# A nanobody against elongation factor 1-beta

The target is elongation factor 1-beta from Candidatus Pacearchaeota, possibly a single domain of it: MIIAQLKVMPSSPEDDLTKIESNVTKKLEELEAKLHKNERQPIAFGLNALIFTILWPDKRSLDIVEEEIAKIDNVQSAEIIDARRAVG

The starting binder is a nanobody (VHH): EVQLVESGGGLVQTGGSLRLSCTASGSDYKVIVIGWYRQVPGTQYELVAGIFATGGLMYEDSVKGRFTISRDNAKNTLYLQMNSLKPEDTGMYYCAGIYLGIDGVSWGQGTQVTVSS

Structure prediction before any mutation:
Amino acid sequence: MIIAQLKVMPSSPEDDLTKIESNVTKKLEELEAKLHKNERQPIAFGLNALIFTILWPDKRSLDIVEEEIAKIDNVQSAEIIDARRAVG
Amino acid sequence: EVQLVESGGGLVQTGGSLRLSCTASGSDYKVIVIGWYRQVPGTQYELVAGIFATGGLMYEDSVKGRFTISRDNAKNTLYLQMNSLKPEDTGMYYCAGIYLGIDGVSWGQGTQVTVSS
Repeated sequence: MIIAQLKVMPSSPEDDLTKIESNVTKKLEELEAKLHKNERQPIAFGLNALIFTILWPDKRSLDIVEEEIAKIDNVQSAEIIDARRAVG
Repeated sequence: EVQLVESGGGLVQTGGSLRLSCTASGSDYKVIVIGWYRQVPGTQYELVAGIFATGGLMYEDSVKGRFTISRDNAKNTLYLQMNSLKPEDTGMYYCAGIYLGIDGVSWGQGTQVTVSS
């Protein structure tokens, strides 16, 4: 299993963060990722980065996560910013 | 890395105008949002205006109707047209941007705006 952090940037400071978090969580479940936690990180210009920590299968590419999450309404970008093995 | 360089600050009388410029260099990165912050020394940084890659605009309430943010993508240059200036607009103005693939906020060095009464 891989522990990965997905950074999601909303498209506008006026976007409903709770709704984006819900939509991302739903898509992660559809992709069979196990959500460990999510958190909001204020940056600037009223934007919050949304950081999702997920468990992901070793043999499966994380590219699909970035691609599918970036398609969600009001998501400007989705990027895996950290990935490490969860099991030694 | 992105380098942001501001220009166009100066001394102006109340009611006057200034146009600030911010040129981005050394970057192939896509902007997420770019804009202006200002600070009177010893105070918190205050958002002035921002323009999102999606075209969305934001302005701090006290500058709405007086300041206009715009961007020339071909020149990699951001502008702030500041009209009807007031003494309370005095401060150091910083260009700031969030870029895809760069962690955190990229800041310029600042340009001083001083509005005399």

The site comprises target strand residues K7, M9, I43, A44, L47 and Q76 to E79, together with loop residues S11, P13 and F45. At the start, the binder surrounds target F45 with V33, Y37, L47, M58 and A96, while its D103 forms a salt bridge with target K7.

Every structure and binding outcome here comes from computation rather than experiment. Numbering is sequential along each chain, not by an antibody scheme, and residues belong to the binder unless labelled as the target's. Each mutant is built on, and compared with, the best design so far, called the reference.

## The edges of the site

L100K, in CDR3, is predicted to be an affinity-neutral change. Leucine only grazes target S77, whereas lysine packs against it. The added contact brings no clear benefit, and the starting design remains the reference.

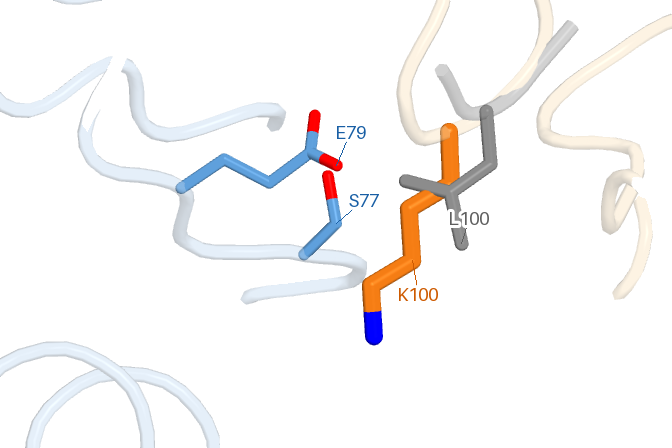
L100K beside target S77 and E79, with the old side chain gray, the new one orange and target residues blue. Each close-up shows one of several predicted models, with close polar atoms joined by dashes; the text follows the consensus of the predictions, so the two can differ.

With G56Y and L100K together, the binder is expected to grip the target better. In CDR2, G56 has no steady contact, but tyrosine lies against target S12, P13 and E14 and hydrogen-bonds to E14. F52 also gains target S12, and K100 again meets target S77. Since L100K alone is neutral, the gain probably comes from position 56. Both mutations are carried forward.

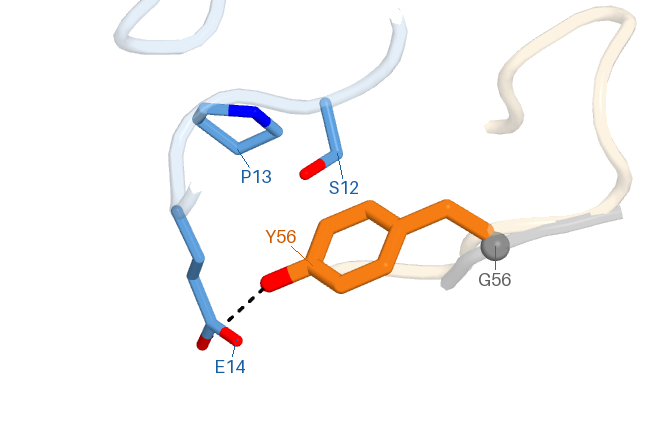
G56Y with target S12, P13 and E14.

## Around target F45 and the neighbouring strands

When A53L and I98F are introduced, predicted binding declines sharply. In CDR2, A53 brushes target Q76, while leucine finds no steady partner. In CDR3, I98 packs on target I43, A44 and F45, but phenylalanine sits against target M9 and L47 instead. Y37 gains target A44, yet I32 loses target M9, F52 loses target S12, and the Y56 hydrogen bond disappears. The interface seems to shift, though neither mutation can be blamed individually.

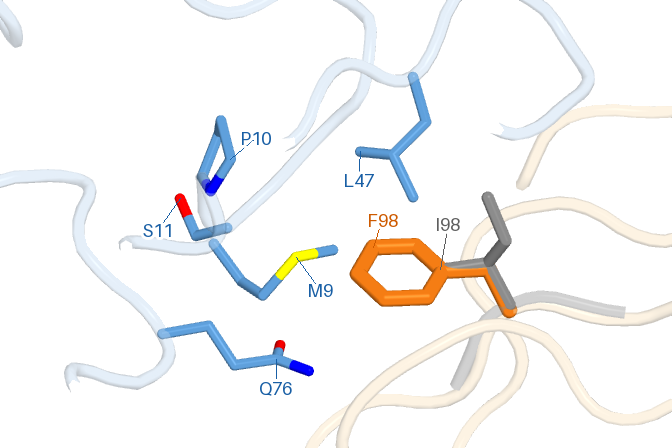
I98F with target M9, P10, S11, L47 and Q76, the old binder laid onto the new pose.

In this model, V33D appears to leave the binder far worse at binding. V33, in CDR1, packs on target F45, and with aspartate no reliable pose emerges. Burying a carboxylate against an aromatic ring would cost it its hydration, a likely reason for the loss.

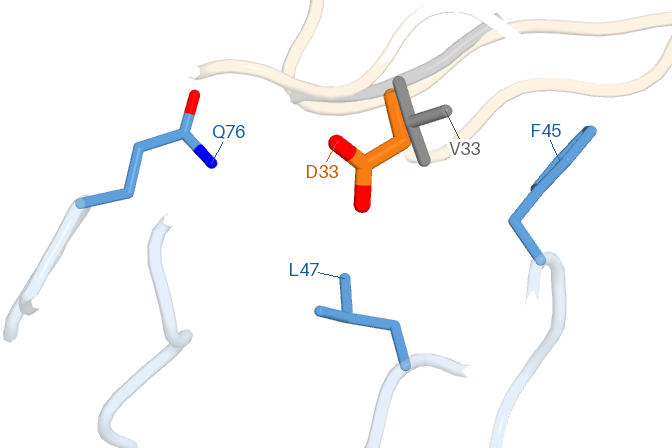
V33D with target F45, L47 and Q76, the variant laid onto the earlier design's pose.

Next comes I98M, predicted to be a looser binder than the reference. Methionine keeps target I43 but gives up A44 and F45, and I32 loses target M9. Both side chains are nonpolar, so the branched shape of isoleucine may be what fits here.

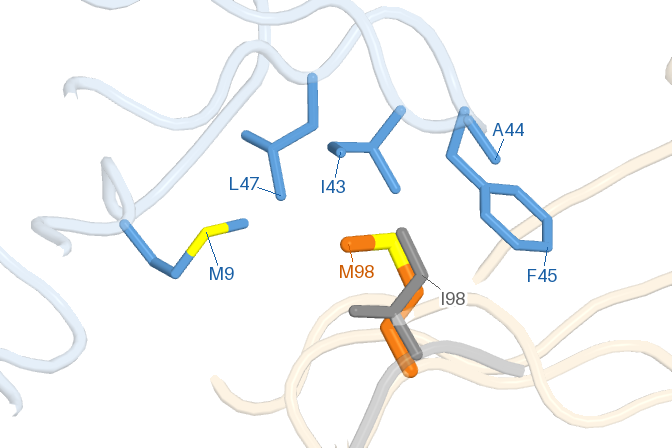
I98M with target M9, I43, A44, F45 and L47.

Following F52W, the modelled complex shows impaired binding. F52, in CDR2, spans target S11, S12, P13, F45 and L47. Tryptophan retains all but F45, suggesting that the larger ring fits this space less well.

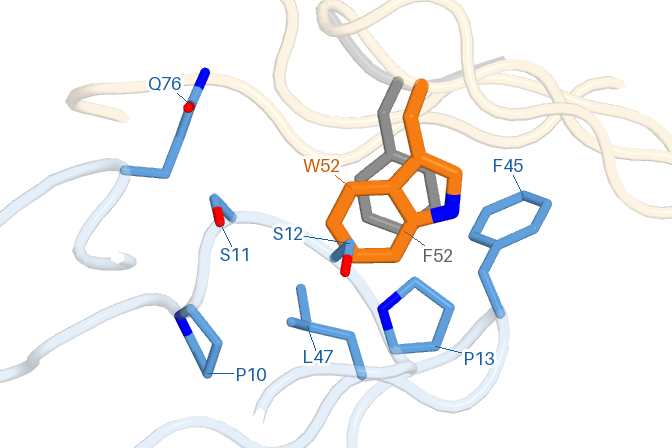
F52W with target P10, S11, S12, P13, F45, L47 and Q76.

V31A combined with F52L is predicted to reduce affinity. Alanine loses the faint touch of V31, in CDR1, on target Q76. Leucine replaces the broad packing of F52 with glancing contacts to target S11, S12, L47 and Q76. V33 gains target L47, while K100 loses target S77. Removing the ring is a plausible cause, but the two effects are not separated.

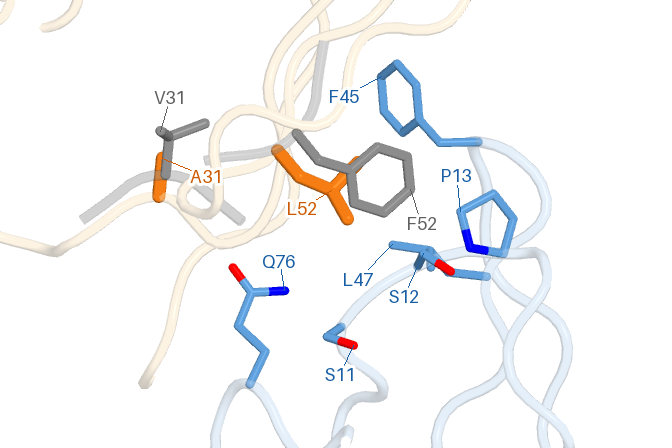
F52L and V31A with target S11, S12, P13, F45, L47 and Q76.

With I34T, in CDR1, the binder is expected to grip the target about the same. Either residue only skims target F45, so this position probably contributes little directly. The reference keeps I34.

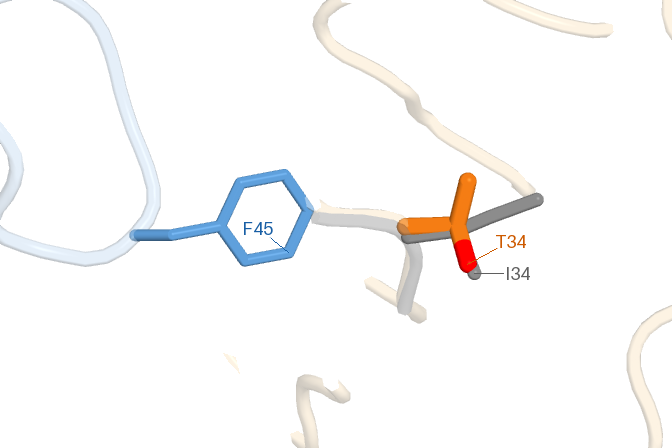
I34T with target F45.

When G35T and A96Q are introduced, computed binding falls steeply and no dependable pose remains. In the reference, G35 in CDR1 lightly touches target F45, and A96 in CDR3 packs against it. Larger, polar side chains may crowd the space this ring occupies, though either mutation could be responsible.

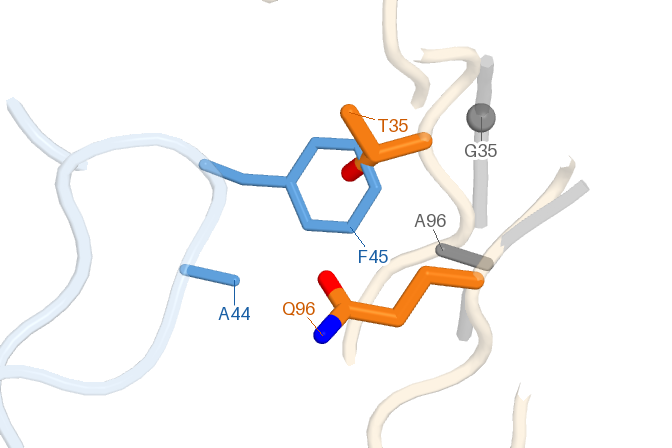
A96Q and G35T with target A44 and F45, the variant laid onto the earlier design's pose.

In this model, G50L with I98F leaves the binder far worse at binding, again without a trustworthy pose. G50, in CDR2, lies at the fringe of target F45, and I98 covers target I43, A44 and F45. Both mutations add bulk near the same ring and may obstruct it. I98F has now appeared in two much weaker predicted binders, but never alone.

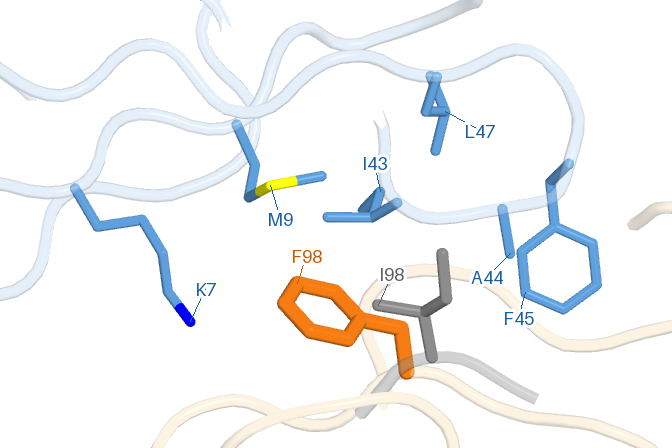
I98F with target K7, M9, I43, A44, F45 and L47.

## CDR2 and the target loop at P13

The mutant pairing Y56H with M58F is predicted to bind far more loosely than the reference. Histidine only brushes target P13 and E14, without the packing and hydrogen bond of tyrosine. M58 contacts target P13 and F45, whereas phenylalanine keeps only F45. I98 also loses target A44. The penalty cannot be divided between the two mutations.

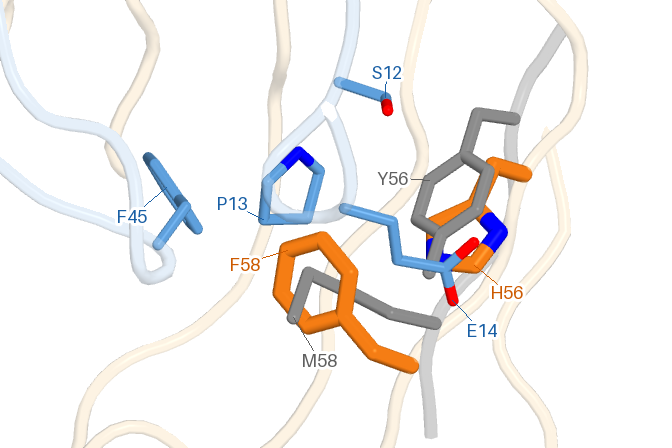
Y56H and M58F with target S12, P13, E14 and F45.

Following Y56S, the modelled complex shows improved binding. Serine has no steady target contact, so the packing on target S12, P13 and E14 and the hydrogen bond to E14 all go, as does the contact of F52 with target S12. The contacts do not explain this gain, but they show that the tyrosine's interactions are dispensable in the model. S56 enters the reference.

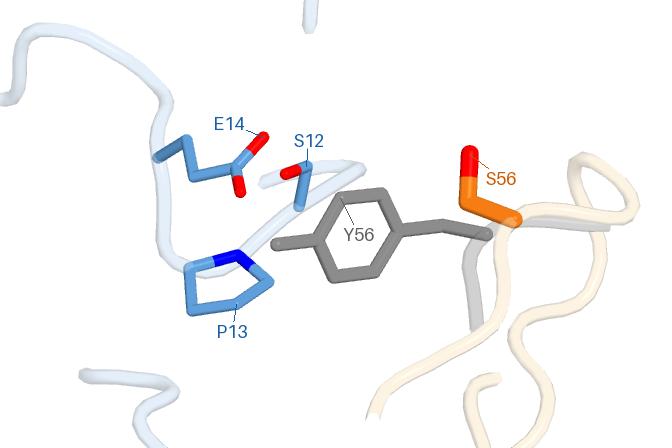
Y56S with target S12, P13 and E14.

## CDR1 and CDR3 near target M9, Q76 and E79

I32M, in CDR1, is predicted to be a strongly affinity-reducing change. Methionine packs on target M9 and Q76 just as isoleucine does. Elsewhere, however, F52 loses target L47, M58 loses target P13, and the backbone of G101 loses its hydrogen bond to target E79. The longer side chain may disturb how the whole binder sits.

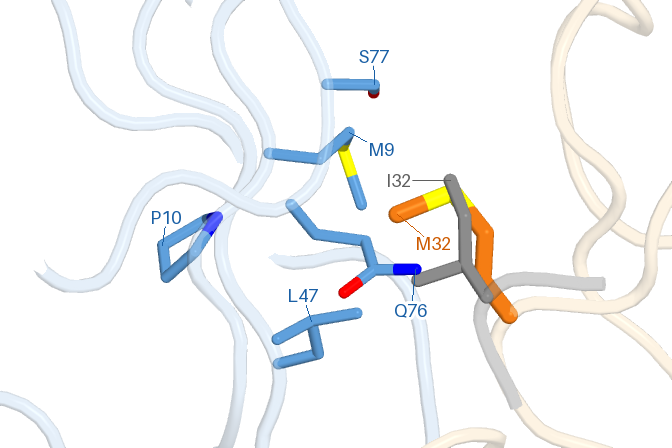
I32M with target M9, P10, L47, Q76 and S77.

With G101L, the binder is expected to grip the target much worse. The CDR3 backbone hydrogen bond to target E79 gives way to a marginal touch, and M58 loses target P13. Glycine permits backbone shapes that leucine disfavors, and one of these may be needed for the bond.

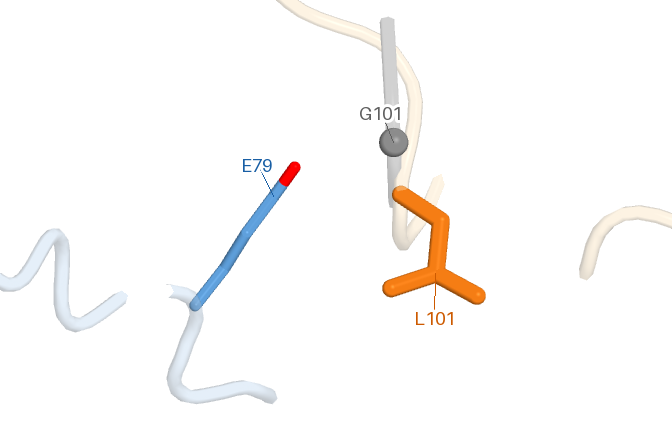
G101L with target E79.

When I32T is introduced, predicted binding drops markedly. Threonine keeps target Q76 but no longer packs on target M9. It is branched like isoleucine, but shorter and more polar. Taken with I32M, this suggests that the position needs both nonpolar reach and a particular shape.

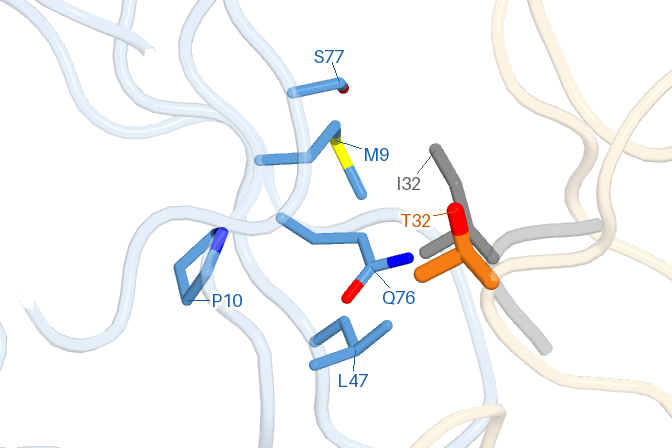
I32T with target M9, P10, L47, Q76 and S77.

## The rim of the pocket for target F45

In this model, I34L appears to leave the binder far worse at binding. Leucine grazes target F45 as isoleucine does, and M58 loses target P13, which hardly explains so large an effect. Since threonine was tolerated in an earlier reference, branching next to the backbone may help support this part of the nanobody.

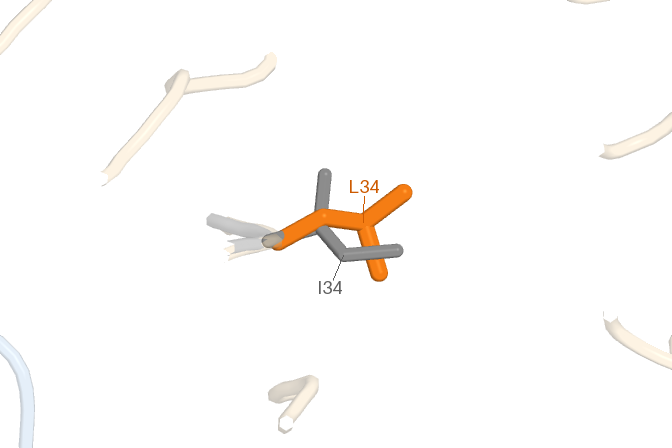
I34L, with no target residue close enough to be drawn.

F52Y gives a binder predicted to be tighter than the reference. In the S56 background, F52 packs on target P13 and L47. Tyrosine keeps both, adds target F45 and hydrogen-bonds to its backbone. A53 gains target Q76, while M58 loses target F45. Unlike tryptophan or leucine, tyrosine preserves the ring's shape, and its hydroxyl probably supplies the extra anchor. Y52 is kept.

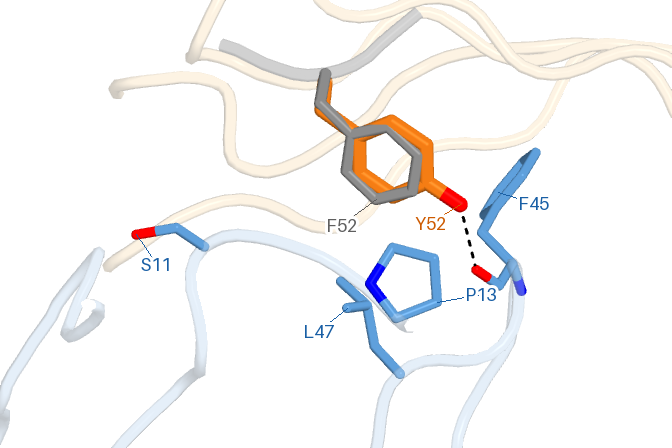
F52Y with target S11, P13, F45 and L47.

## What the target asks of a binder

The best design overall carries F52Y, G56S and L100K. It has a confidently modelled interface and is predicted to bind far better than the start: EVQLVESGGGLVQTGGSLRLSCTASGSDYKVIVIGWYRQVPGTQYELVAGIYATGSLMYEDSVKGRFTISRDNAKNTLYLQMNSLKPEDTGMYYCAGIYKGIDGVSWGQGTQVTVSS

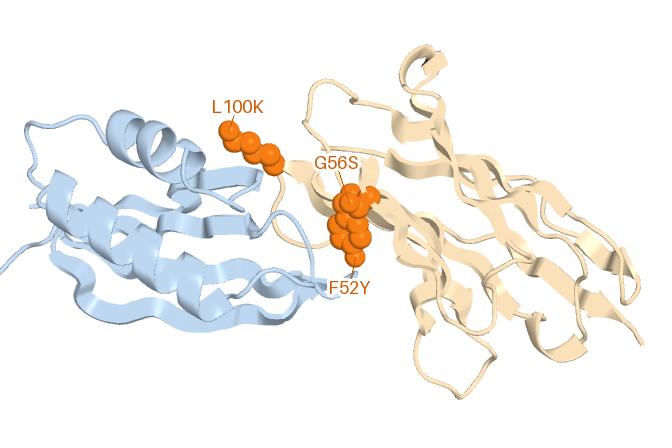
The final complex, with the target pale blue, the binder pale orange and side chains that differ from the start as orange spheres.

The predictions favor a close-fitting, largely nonpolar pocket for target F45, built from V33, Y37, L47, Y52 and A96, with Y37 and Y52 hydrogen-bonding to that residue's backbone. Tyrosine is the preferred residue at 52, where it also covers target P13 and L47. Beside the pocket, they favor isoleucine at 32 against target M9 and Q76, isoleucine at 98 against target I43 and A44, and glycine at 101 for the backbone bond to target E79. At the edges, M58 rests on target P13 and K100 on target S77, though the lysine is neutral alone, and serine suits 56 without a steady contact.

The predictions argue against a negative charge at 33, tryptophan at 52, leucine at 34 or 101, methionine at 32 or 98, and threonine at 32. Extra bulk at 35, 50, 96 and 98 is also suspect, although it was tested only in pairs. On this target, precise fit and hydrogen bonds involving backbone atoms appear to matter more than additional contacts.